Substitutions in a minibinder against a LuxR-type HTH protein

The target is an HTH luxR-type domain-containing protein from an unclassified Mesorhizobium, possibly just one domain of it.

Target sequence: MLFAQSTIFGANGCGAETMERPPIEEIPNLSTRERECILWTARGKSSWEMGKILNISENTVNFHMKNVMRKLGAGSRTVAAIKAVSFGILELEEVVTATELSSGDD

Starting binder sequence: SDEEKRRLAGQFEGNPILARAFRRFASRLEEIRRAGSPDAERQGVRAARTLKDAIRRYAASEEALVRIVGALLMYFRLWRSQ

Here is the predicted structure of the unmutated complex.
Amino acid sequence: MLFAQSTIFGANGCGAETMERPPIEEIPNLSTRERECILWTARGKSSWEMGKILNISENTVNFHMKNVMRKLGAGSRTVAAIKAVSFGILELEEVVTATELSSGDD
Amino acid sequence: SDEEKRRLAGQFEGNPILARAFRRFASRLEEIRRAGSPDAERQGVRAARTLKDAIRRYAASEEALVRIVGALLMYFRLWRSQ
Repeated sequence: MLFAQSTIFGANGCGAETMERPPIEEIPNLSTRERECILWTARGKSSWEMGKILNISENTVNFHMKNVMRKLGAGSRTVAAIKAVSFGILELEEVVTATELSSGDD
Repeated sequence: SDEEKRRLAGQFEGNPILARAFRRFASRLEEIRRAGSPDAERQGVRAARTLKDAIRRYAASEEALVRIVGALLMYFRLWRSQ
């Protein structure tokens, strides 16, 4: 008899999942520029440095970072970067790879 | 600040698999500083990927995940500032 097995899984998981999820499950949609800014923030760059890297003004960087912080519910750029990695917007290996930037040599 | 690096490393001691992955990652960072070779850097990236997977698999809650990722990013920033 197979119907006893189907009764178990049908009642438990589906009901809880269809109602709602924890608030942290909302992953905001970042624009391309917002993603670029938060990536360089996670890598430790200032707004001025990011402006040079991205060829935009420091004020434009500040604007993007303010939007990212609002979308992630973060009170600081550091917290925004942490949340971006935690939610999978950024991959950890993107942030910690030394070869892309800090080395510039070997 | 070595004391701060040690405190951040302590955030990973709550789970043996997470602790092992973090210690391996930290060891690869030191190899990069000492050797400075493309091979050392590739091994560091591999260790980072392994640590990422361990964090996602074994963090007990979303709050713990954010705390652990925070500790990792601060540790990395301190390492870079040396």

All structures and binding effects described here were predicted by computation, not measured in a laboratory.

The first trial, R56N/L73P, gave a far poorer predicted binder than the starting design. On the binder's third helix, R56 had formed a salt bridge with target E91, and on its fourth, L73 had rested against target I82. The variant could not be placed reliably on the target. Asparagine has no charge and proline disrupts helices, so either substitution could have been responsible.

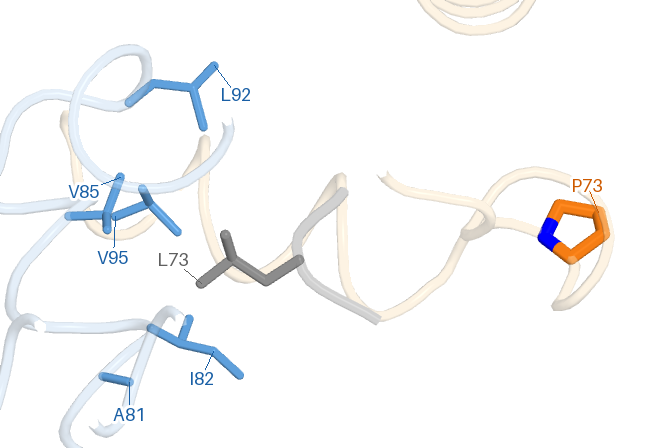
L73P overlaid on the earlier pose near target I82, V85 and L92, with the old side chain gray, the new one orange and target residues blue. Only one of the repeated predictions is pictured each time, with dashes for its possible hydrogen bonds; the text counts only contacts that most of the models share.

A48L, in the third helix, was predicted to be harmless but no improvement. Alanine had only grazed target L92 and V96, whereas leucine pressed against both, in a different pose. The added hydrophobic contact brought no net gain, and the starting design remained the running best.

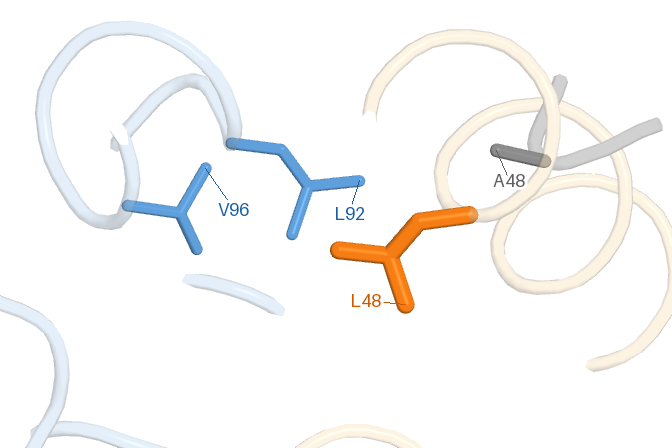
A48L beside target L92 and V96, with the old binder overlaid on the new pose.

R56H was computed to be unfavorable. Histidine, shorter than arginine and mostly uncharged, lost the salt bridge to target E91 and found no lasting contact in its place. That charge pair probably helped to hold the starting pose.

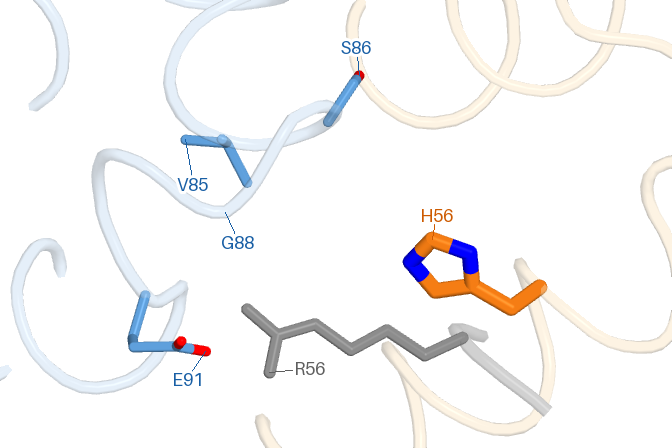
R56H near target V85, S86, G88 and E91.

The next trial, V69L, was predicted to be very harmful. From the fourth helix, V69 had nestled against I82, V85 and S86 on a target helix. With leucine, no dependable pose emerged. Both side chains are hydrophobic, so the likely difficulty was fitting a longer one into a close space.

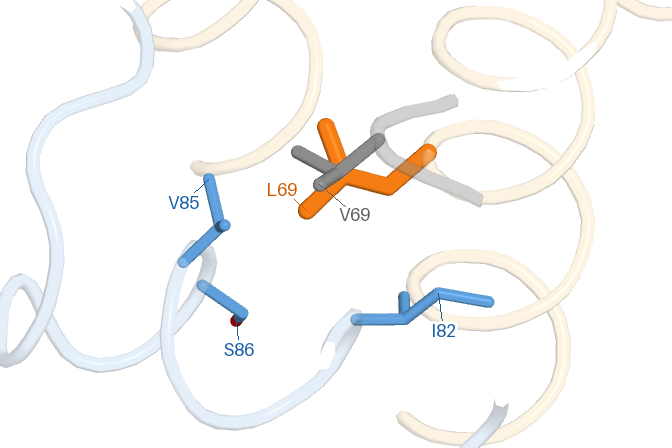
V69L with target I82, V85 and S86.

E62F/L73I, both in the fourth helix, made a better predicted binder and became the running best. E62 had lacked a stable partner, while phenylalanine lay against target P23, I24 and F87, a largely nonpolar patch suited to an aromatic ring. At position 73, isoleucine met target V85 and L92 where leucine had met I82.

The pose shifted as well. Binder E41 gained a hydrogen bond to the backbone of target A98, binder V45 reached target E93, and binder K52 reached target V85. The salt bridges from K52 to target E91 and E93, and from R56 to E91, disappeared, so the improved pose did not need them. Neither substitution can be given the credit alone.

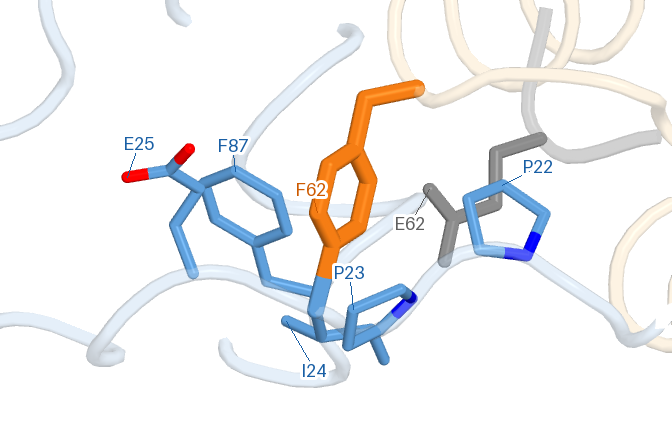
E62F with target P23, I24 and F87.

R77L was computed to be strongly unfavorable. In the running best, this fourth-helix arginine donated hydrogen bonds to the backbone of target A42 and V95. A leucine side chain cannot do that, and the variant had no well-defined placement. The arginine may have tied these separate parts of the target to the binder.

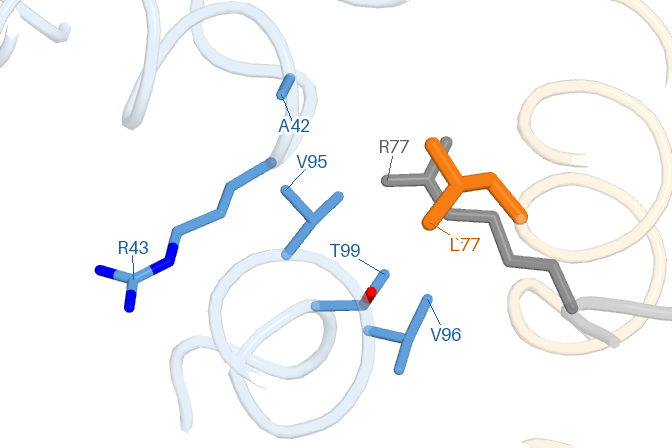
R77L near target A42, R43, V95 and V96.

R57D yielded a much poorer predicted binder, again with an uncertain pose. R57, in the third helix, had made no persistent contact with the target, so the contacts do not explain the result. Charge reversal or aspartate's low helix propensity might have mattered.

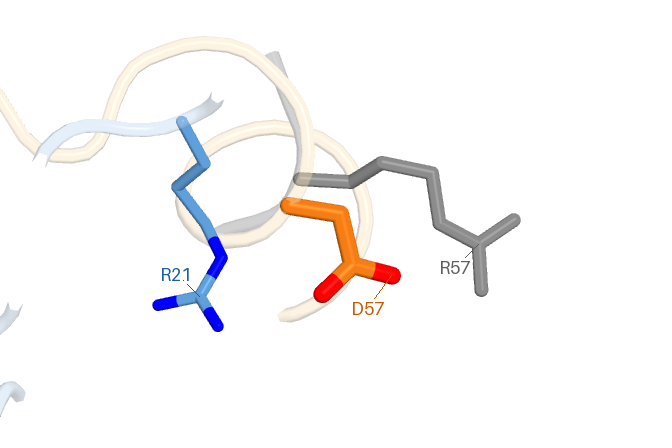
R57D overlaid on the earlier pose, with target R21.

V45Y, also in the third helix, was predicted to be highly harmful. Valine had touched target E93. Tyrosine kept that contact, added target V96 and hydrogen-bonded to target T97. However, the pose moved: despite new contacts from binder V66 and R77, binder K52 left target V85 and L92, and binder E41 lost its bond to target A98. The large ring seems to have gained local contacts at the expense of the wider fit.

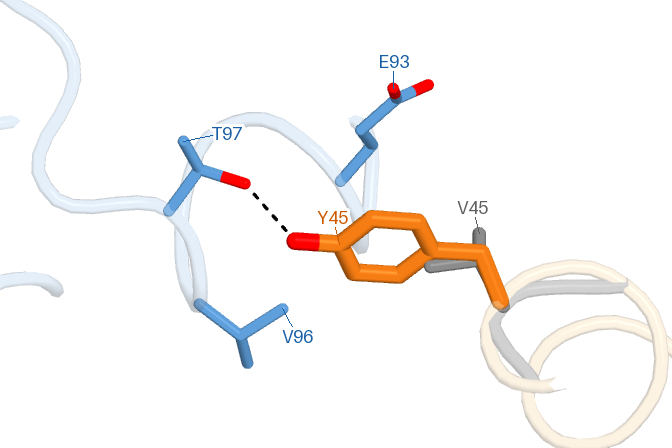
V45Y with target E93, V96 and T97, the old binder overlaid on the new pose.

The trial of E41H produced a far poorer predicted binder. On the third helix, glutamate had lain against target T97 and hydrogen-bonded to the backbone of A98, in a loop near the target's C-terminus. The histidine variant could not be positioned with confidence. Its rigid ring may have suited that loop less well than a flexible polar chain.

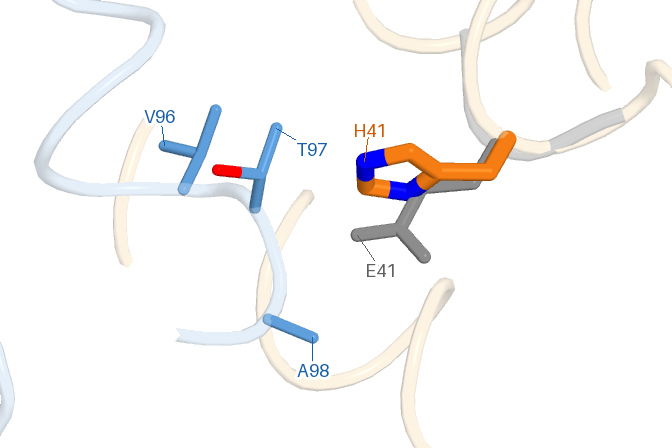
E41H overlaid on the earlier pose beside target V96, T97 and A98.

K52Y was computed to be strongly favorable and was carried forward. From the third helix, lysine had hydrogen-bonded to the backbone of target V85 and leaned against V85 and L92. Tyrosine did the same, and a shift in pose brought binder F62 against target S86. Since the partners at position 52 were unchanged, the gain plausibly came from their fit: the ring offers a broad nonpolar face, and the hydroxyl keeps the hydrogen bond without burying a charge.

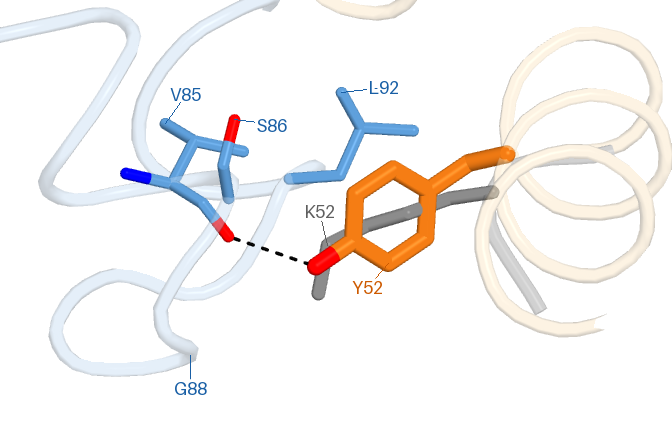
K52Y with target V85, S86, G88 and L92.

V69A was predicted to be very harmful. Valine had contacted target I82 and V85, but alanine reached only I82. In the shifted pose, binder R49 met target L92, while binder R77 lost its bond to the backbone of target V95. Together with V69L, this suggests a space sized for valine, which leucine overfilled and alanine left partly empty.

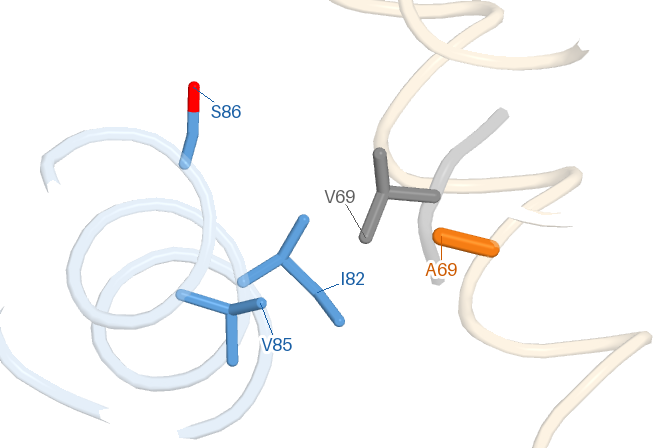
V69A with target I82, V85 and S86.

F62R gave a better predicted binder and became the new running best. Phenylalanine had been resting on target S86 and F87. Arginine stayed against F87 and also lay along target E25, forming a salt bridge with it. The pose adjusted, bringing binder V66 to target F87 and binder V69 to target S86. Arginine probably suited this mixed surface because its long chain can cover an aromatic ring while its tip pairs with a carboxylate.

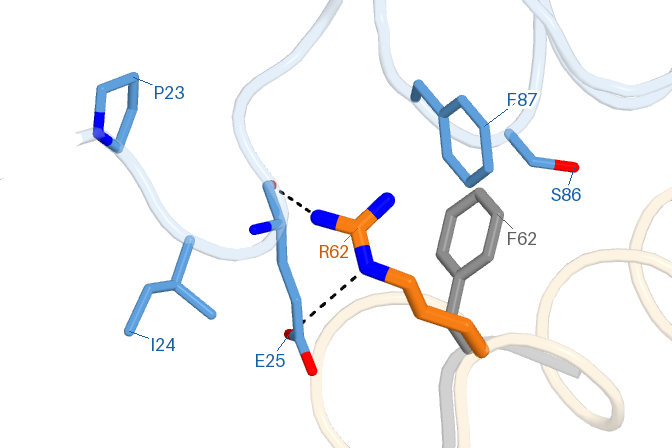
F62R with target E25, S86 and F87.

R62E, which restored the starting residue, was computed to be highly unfavorable. Glutamate gave up target E25 and F87 and formed a salt bridge with target K83 instead. As the pose moved, binder V66 left target F87, and binder V69 exchanged target V85 and S86 for I82, while binder R77 touched target R43. The new salt bridge did not compensate. Both preferred residues here, phenylalanine and arginine, had covered F87, and glutamate may also have been repelled by E25.

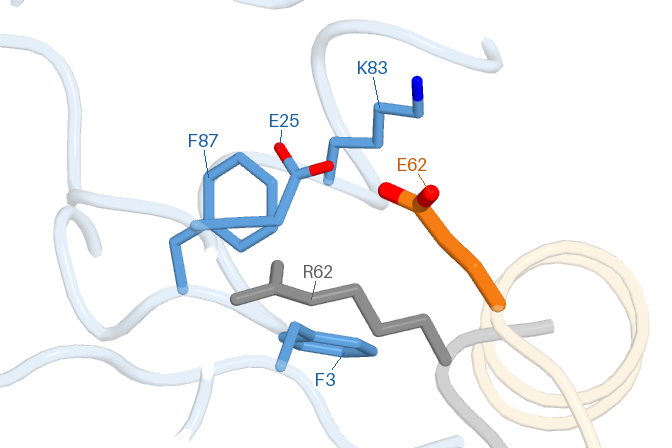
R62E with target E25, K83 and F87.

With A48Y, the design was a much poorer predicted binder. Tyrosine made firm contact with target L92, which alanine had only brushed. Elsewhere, binder E41 and R77 lost their backbone hydrogen bonds to target A98 and V95, and binder V45 parted from target V96. The ring may have wedged this end of the interface apart.

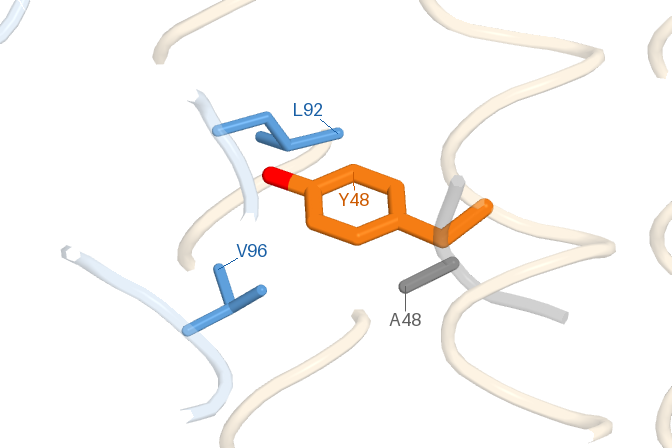
A48Y beside target L92 and V96.

The paired trial E41Q/I73V was predicted to be harmless, leaving the running best unchanged. Glutamine only skimmed target V96, T97 and A98, without glutamate's hydrogen bond to A98. Valine touched target I82 where isoleucine had touched V85, and binder R77 lost its bond to target V95. Unless the substitutions offset each other, neither lost bond was essential by itself, so the loss of the A98 bond alone is unlikely to explain E41H.

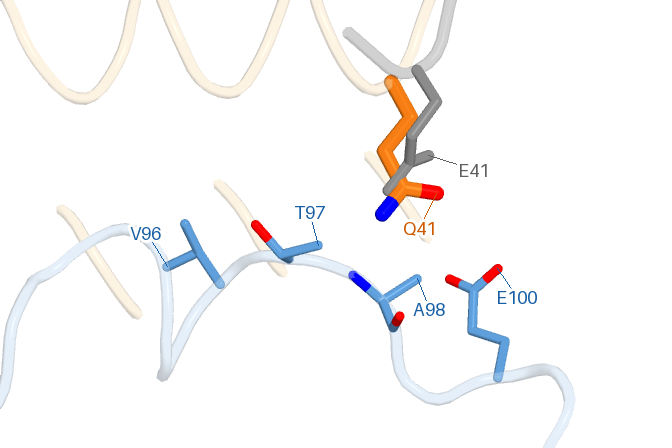
E41Q near target V96, T97 and A98.

A48R was computed to be unfavorable. In place of alanine's faint contact with target L92, arginine lay against L92 and V96 and formed a salt bridge with target E93. The pose shifted, and although binder I73 gained target L92, binder V45 lost target E93 and V96, and binder E41 lost its bond to target A98. Like tyrosine, arginine seems to have displaced its neighbors; the more compact leucine had been tolerated, though in an earlier design.

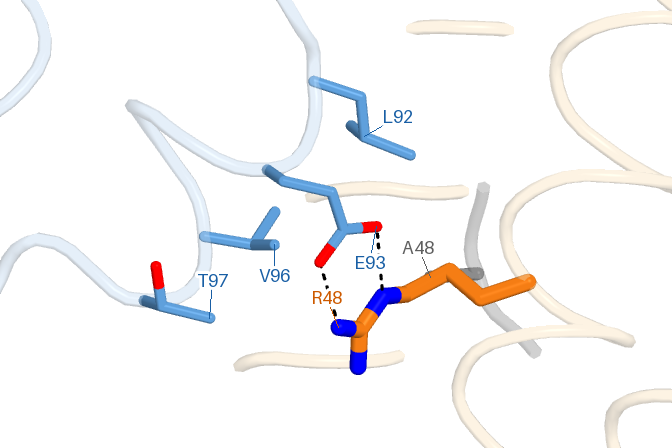
A48R with target L92, E93 and V96, the old binder overlaid on the new pose.

The best design overall carried K52Y/E62R/L73I. It was a far better predicted binder than the starting design, with a confidently modelled interface.

Final binder sequence: SDEEKRRLAGQFEGNPILARAFRRFASRLEEIRRAGSPDAERQGVRAARTLYDAIRRYAASREALVRIVGALIMYFRLWRSQ

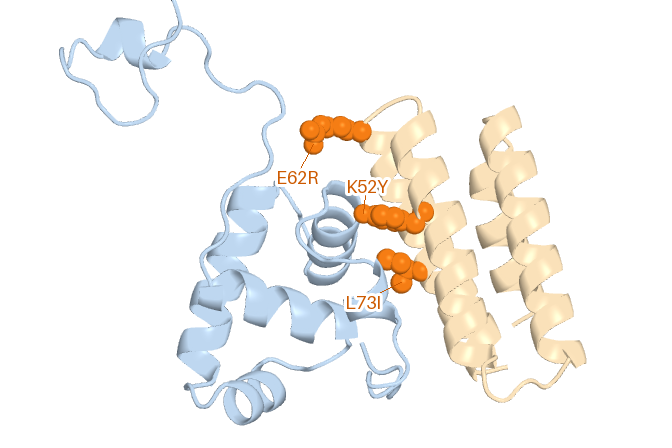
The final complex, with the target pale blue, the binder pale orange and the side chains changed by K52Y/E62R/L73I as orange spheres.

For this target, the predictions favor a close, mostly hydrophobic fit over target V85, S86, F87, L92 and V96. On the binder, that means tyrosine at 52 to cover V85 and L92 and bond to the backbone, valine at 69, and a branched aliphatic residue at 73, supported by L65, V66 and F76. Around this core, they favor arginine at binder position 62 for target E25 and F87, and at 77 for the target backbone, with glutamate or perhaps glutamine at 41. Binder R49, which paired with target E91 and E93, and R80, which bonded to the backbone of target V96, also contributed contacts but were never varied.

The predictions weigh against tyrosine at binder position 45, tyrosine or arginine at 48, leucine or alanine at 69, leucine at 77, histidine at 41 or 56, acidic residues at 57 or 62, and probably proline within the fourth helix. They favor side chains that fit the available space over those that add a contact while displacing their neighbors.